# A nanobody against a T9SS type A sorting domain

The surface this nanobody covers is an exposed β-strand edge, its flanking loops and a neighbouring hydrophobic patch. It belongs to the target, a T9SS type A sorting domain-containing protein from Flavobacteriaceae. All structures here are predicted, and the binding outcomes are computed from them rather than measured.

Target sequence: MHPNPAINFLQISGLIETQDYKIYNSLGKEVKNGSISNQEKINIQNLTKGIYFLNFANGSTFKFLKE

Starting nanobody: DVQLVESGGGLVQAGGSLRVSCAASGRTSRIHSMGWFRQAPGKEREFVAAIMLSDGSTYYADSVKGRFTISRDSAKNTVYLQMNSLKPEDTAVYYCAALVVRRDPSEGRINLTFYWGQGTQVTVSS

Backbone model:
Amino acid sequence: MHPNPAINFLQISGLIETQDYKIYNSLGKEVKNGSISNQEKINIQNLTKGIYFLNFANGSTFKFLKE
Amino acid sequence: DVQLVESGGGLVQAGGSLRVSCAASGRTSRIHSMGWFRQAPGKEREFVAAIMLSDGSTYYADSVKGRFTISRDSAKNTVYLQMNSLKPEDTAVYYCAALVVRRDPSEGRINLTFYWGQGTQVTVSS
């Protein structure tokens, strides 16, 4: 069994403009927010293990697992 | 890499209906979701609708709920937007979008990439 490498950031590409974002935990609490431009990264290093939701101001949502 | 091609735009009278289509090609196996955005002259591009390819869940902007339906033909990697009860304020260029997700554990990241089509014009006359 191989150890899984840690995931420390989300890289965002293909944005046509700077977007505000928010990250929510599985309880619906906002745990991080900011602004992101094309090809920038969101640092998730300090998030604890669990399920999270990334919402962009343009309405897009992405569910991810921090391991 | 994903290429998106929209079709089906046109001129329609208020109260009418129109269906736009988006065909995805290329490396489509990593597409997480597909959807539609629109941009009217002088306005920012805004979200319209999305469908999650894993389970078919759909999401809509409040301004189109009850009037627009997003759907998918999984055999053809194609999504559709059925637009009913069209209003002049629905006039815009409609862009297909795909969100592609790639995990890169060797660099400790998840890559989220938006791909865009060239757009199709929808014009609703009063």

Numbering runs sequentially along each chain, not by an antibody scheme. Mutations are always in the binder, and each design is compared with its parent, the best design so far.

## CDR3 and the strand edge

Does S106A + R109V make the binder stick better to the target?

Yes, predicted binding improves, and this design becomes the parent. In CDR3, V109 keeps the arginine's packing against target F9 and Q11 without placing a positive charge near target K41. Position 106 has no lasting contact either way. Relieved repulsion is a plausible reason, though neither mutation is tested alone.

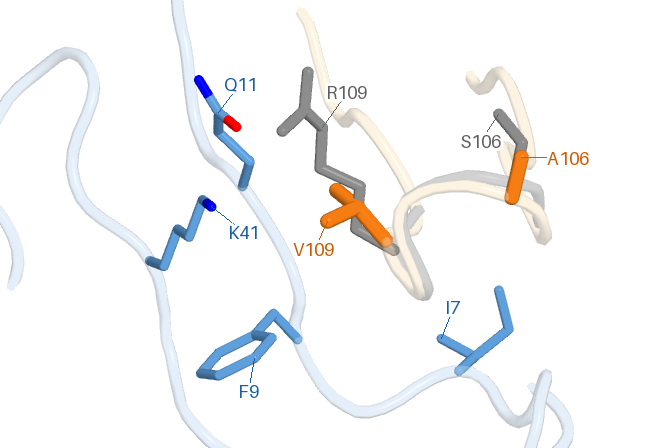
R109V and S106A near target I7, F9, Q11 and K41, with old side chains gray, new ones orange and target residues blue. The close-ups each come from a single predicted structure, whose polar contacts are dashed; the text goes by what most predictions agree on, which may be fewer bonds.

Does G108S + F114P hurt binding?

Yes, predicted binding falls sharply, with no reliable bound structure. In the parent, binder G108 makes backbone hydrogen bonds with target N8 and F9. Binder F114 does so with target S13, while resting against target G14, L15, F56 and S60. Proline lacks both the aromatic ring and the backbone NH, making it the likelier culprit.

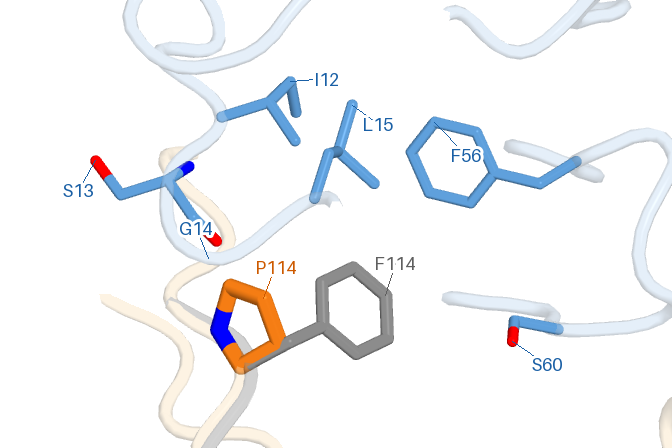
F114P laid onto the parent's pose, with target S13, L15, F56 and S60.

Can I order R103D + P105T without worrying about losing binding?

No, binding is expected to drop. Binder R103 forms a salt bridge with target E67, whereas aspartate shares the glutamate's charge and finds no stable partner. Binder T105 only grazes the target, as proline did. The lost charge pair probably contributes.

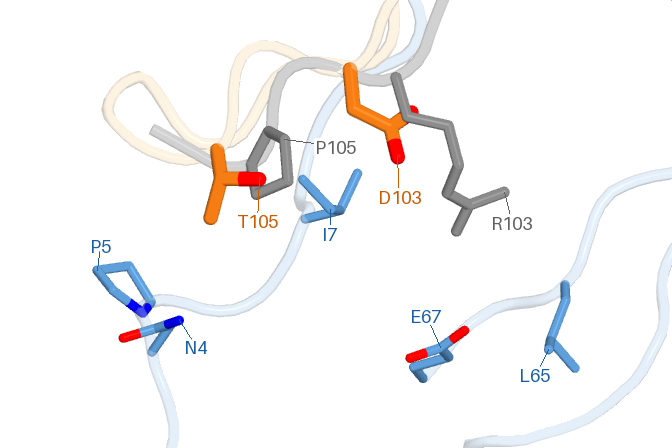
R103D and P105T near target N4, P5, I7 and E67.

Does R103G + F114N improve binding?

No, the prediction is much worse, and no dependable pose emerges. Glycine cannot make the salt bridge to target E67, and small, polar asparagine seems a poor substitute for a ring lying against target L15 and F56.

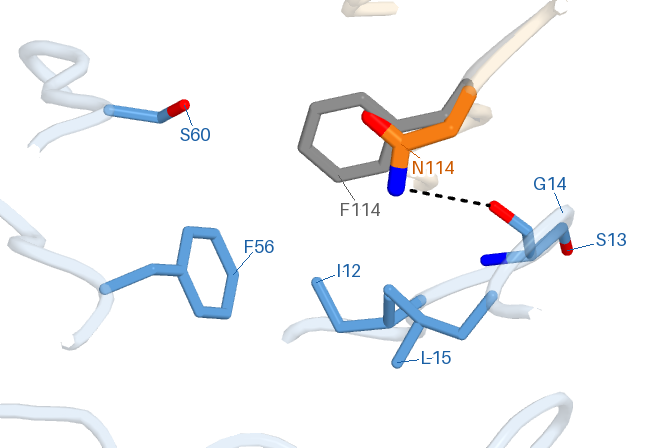
F114N with target S13, L15, F56 and S60.

## The patch around target F62

Does V101M + T113L weaken binding?

Yes, by a wide margin in the prediction. The longer M101 lies against target F64 instead of F62, and L113 only brushes target S13, where threonine packed. Binder H32 and I110 also leave target F62, and framework F37 leaves target N58. New contacts, including binder H32 and D55 with target K63, apparently cannot compensate for this shifted fit.

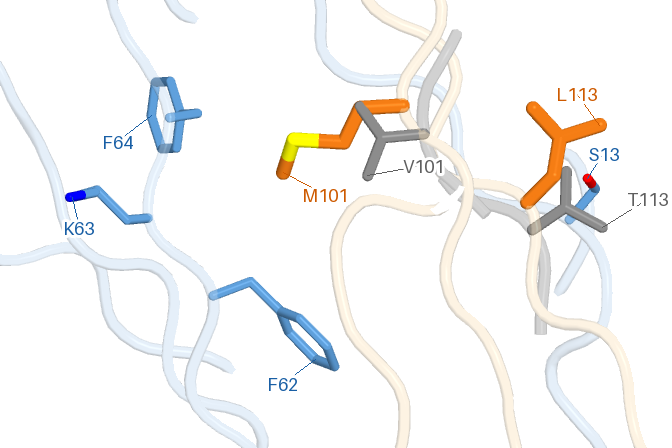
V101M and T113L with target S13, F62, K63 and F64.

Is I110S + L112S safe to order?

No, computed binding drops steeply, with no trustworthy pose. In the parent, binder I110 covers target I7, L10 and F62, and binder L112 covers target I12 and F62. Both also pair with the target strand's backbone. Serine could make those hydrogen bonds, so lost hydrophobic bulk is the likelier explanation.

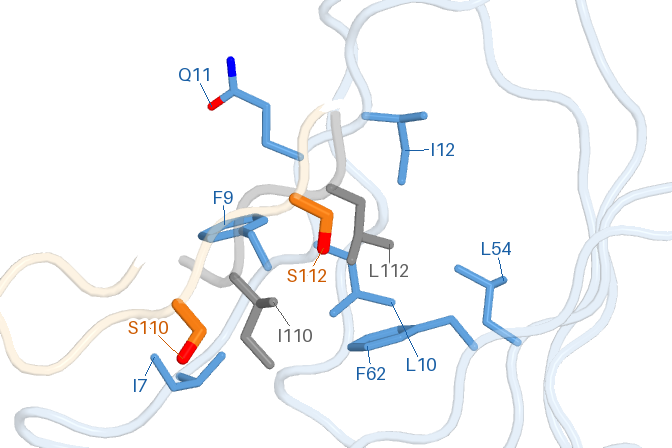
I110S and L112S laid onto the parent's pose, with target I7, L10, I12 and F62.

Does H32D + F114N give a tighter binder?

No, it is predicted to bind far worse and finds no convincing placement. In CDR1, aspartate replaces a ring that rests on target F62, while position 114 again loses its aromatic group. Polar side chains probably suit neither site, but their effects cannot be separated.

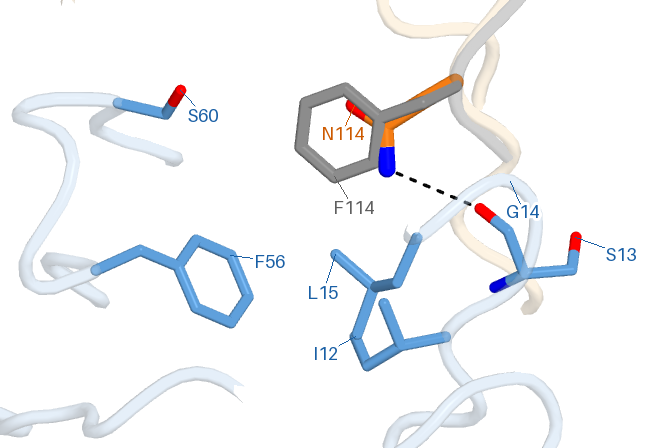
F114N beside target I12, L15, F56 and S60.

Does R103E + L112H harm binding?

Yes, the predicted loss is large, and the pose becomes uncertain. Glutamate reverses the charge that paired with target E67. Histidine brings a polar ring where leucine fitted against target I12 and F62. Either could be responsible.

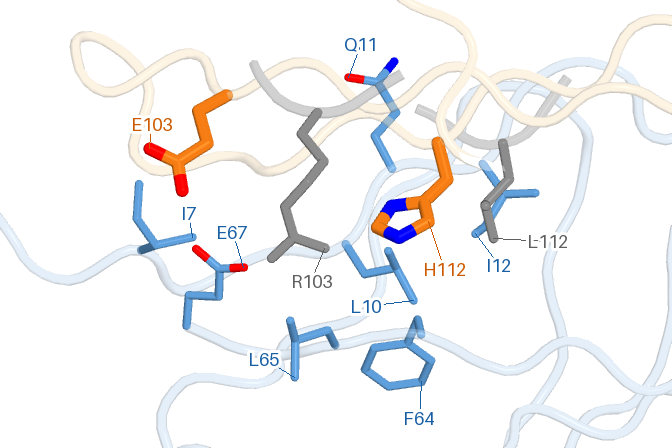
L112H and R103E with target I12, F64 and E67.

Can I order V101L + I110A and expect to keep binding?

No, predicted binding declines. Binder A110 retains the backbone hydrogen bonds with target F9 and Q11 but loses the packing on target I7, L10 and F62. Binder L101 also loses hold of target F62. Strand pairing alone seems unable to make up for the missing side-chain contacts.

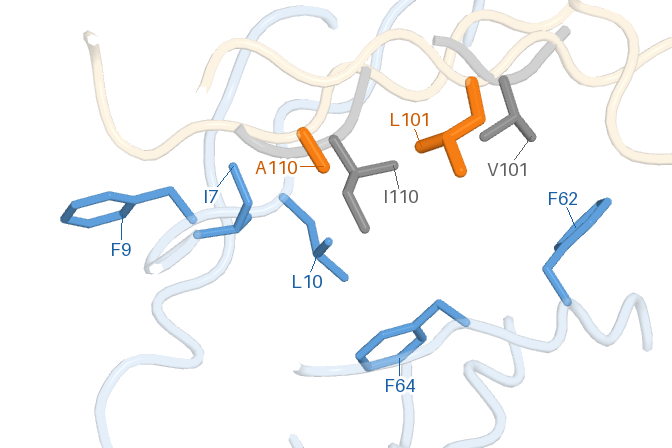
I110A and V101L with target I7, F9, L10 and F62.

Does H32F + R103V help the binder stick?

No, modelled binding is weaker. Binder F32 still rests on target F62, and binder F114 gains contact with target I12. Binder V103, however, only skims target I7, and the salt bridge to target E67 is gone, which may explain the decline.

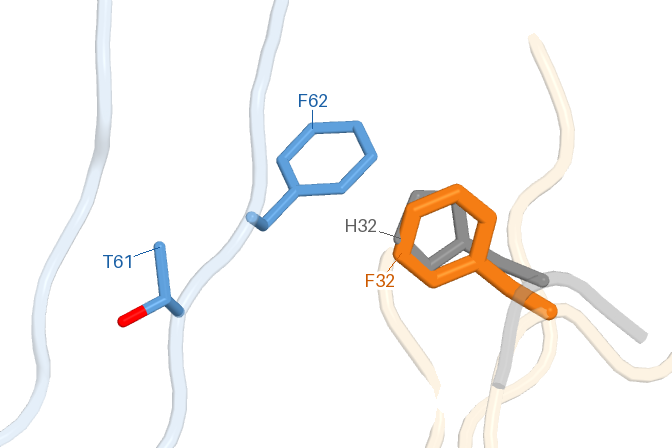
H32F beside target T61 and F62.

## The CDR3 turn and its neighbours

Does P105L + L112H hurt binding?

Yes, severely in the prediction, which yields no credible pose. Binder P105 has only glancing contact with target P5 and I7, so suspicion falls on putting histidine against the hydrophobic target I12 and F62. Losing proline's rigidity could also matter.

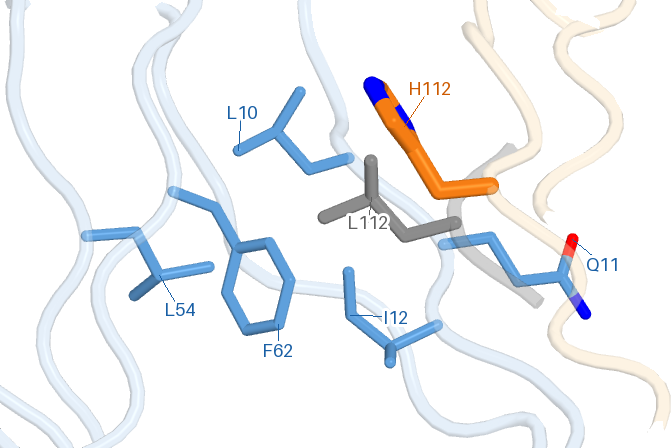
L112H with target L10, I12, L54 and F62.

Can I order L99I + G108Y without risking binding?

No, expect weaker binding. Binder Y108 preserves the backbone hydrogen bonds and adds packing on target P5, A6 and N8. But binder I99 loses leucine's contact with target F62, and binder F114 slips off target S60. Gains at the rim may not repay losses at the centre.

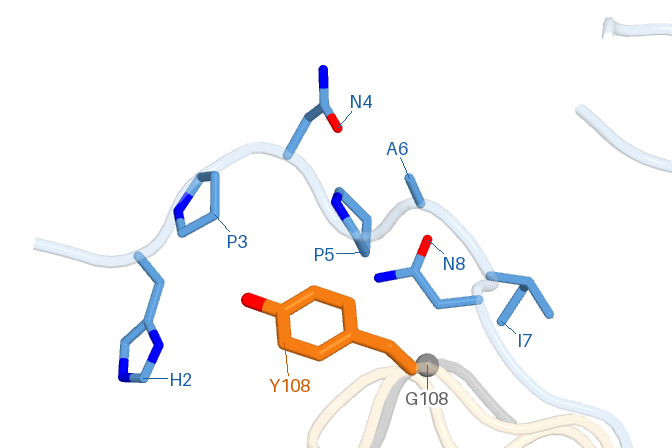
G108Y with target P5, A6, I7 and N8.

Does P105V + I110P strengthen binding?

No, computed binding is far poorer, with no well-defined pose. Valine alters a residue that scarcely reaches the target. Proline at 110, however, removes a backbone NH where the binder pairs with target F9 and Q11, and probably disrupts the strand.

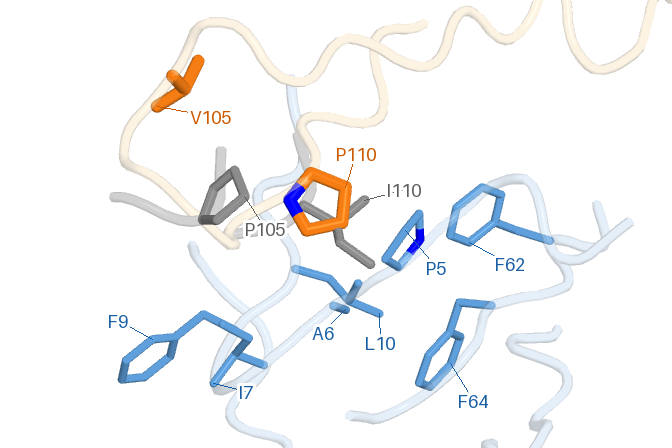
I110P and P105V with target P5, I7, F9, L10 and F62.

Does R103Y + P105R cost any binding?

No, predicted binding is essentially unchanged, and the parent stays. Binder Y103 lightly touches target F62, F64 and L65, while binder R105 takes over the salt bridge to target E67. Binder I110 and F114 gain some packing too. The positive charge can apparently come from either position.

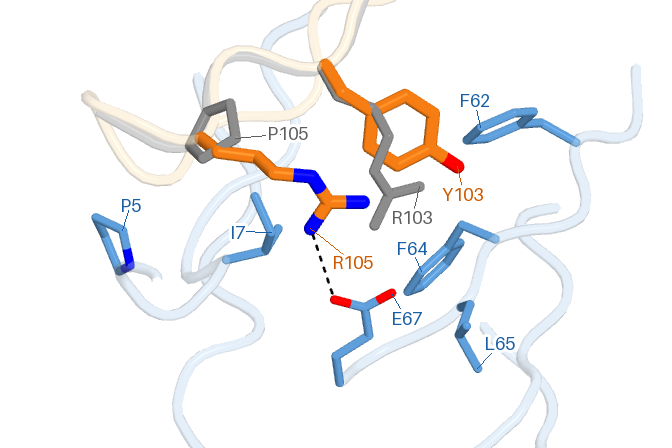
R103Y and P105R with target F62, F64, L65 and E67.

## CDR1 and the margins of the interface

Can I order R30Y + H32Y without worrying about losing binding?

Yes, predicted binding improves, making this the new parent. Binder Y32 stays on target F62 and adds a hydrogen bond to the backbone of target K63. Binder M52 now meets target T61, and binder L112 reaches target F56. Position 30 has no persistent contact before or after, so Y32 is the likelier contributor, though it is not isolated.

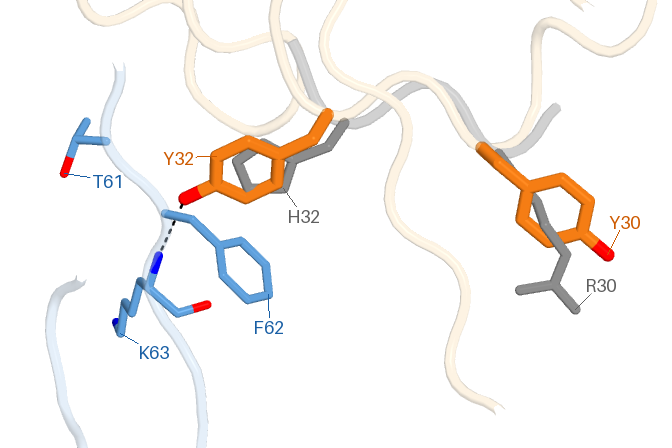
H32Y and R30Y with target T61, F62 and K63.

Does M34R + N111D make the binder stick better?

No, the model favors the parent. Binder position 34 stays clear of the target, and position 111 only grazes target Q11 with either residue. Binder L112 loses its contact with target F56, but the mutated residues' own contacts do not explain the drop.

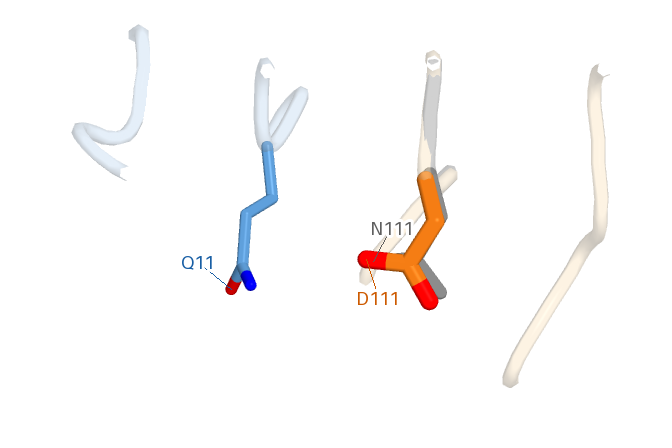
N111D beside target Q11.

Does E107R + N111D hurt binding?

No, predicted binding holds about steady, and the parent is kept. Binder R107 gains a hydrogen bond to target Q11 while binder V109 loses its packing there, perhaps an even trade. Binder D111 remains marginal. This hints that M34R caused the previous loss, unless R107 masks a cost of D111.

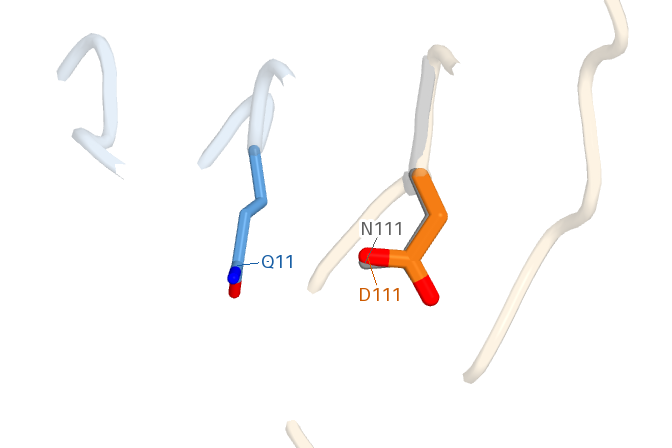
N111D next to target Q11.

## What this target wants from a binder

The best design carries R30Y + H32Y + S106A + R109V. It is predicted to bind far better than the start, with moderate confidence in the modelled interface.

Final nanobody: DVQLVESGGGLVQAGGSLRVSCAASGRTSYIYSMGWFRQAPGKEREFVAAIMLSDGSTYYADSVKGRFTISRDSAKNTVYLQMNSLKPEDTAVYYCAALVVRRDPAEGVINLTFYWGQGTQVTVSS

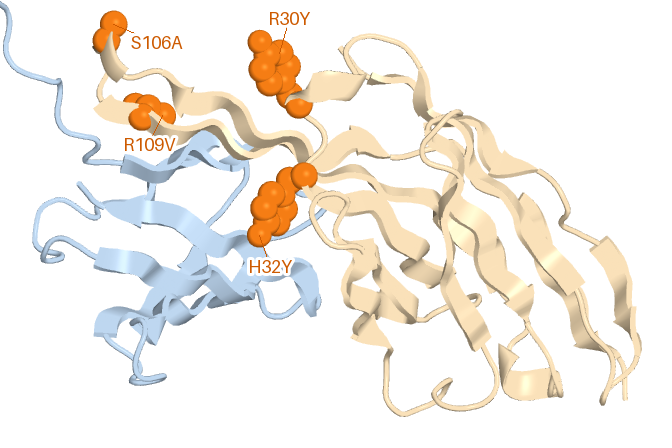
The whole final complex, with the target pale blue, the binder pale orange and side chains that differ from the start as orange spheres.

The predictions favor a CDR3 that extends the target's sheet, with binder G108, I110, L112 and F114 hydrogen-bonding to the backbone between target N8 and S13. Keep aliphatic bulk at binder 110 and 112 and an aromatic ring at 114. Around target F62, they favor binder L99, a compact V101 and a tyrosine at 32 that can also reach the target backbone.

Charge preferences are more tentative. A neutral residue at binder 109 appears to suit nearby target K41. An arginine at binder 103 or 105 seems useful near target E67, although in the final model R103 packs on target I7 instead.

Avoid proline in the paired strand, small or polar replacements at binder 110, 112 and 114, larger side chains at 101, and acids at 103. Since every mutation comes with a partner, these preferences remain inferences.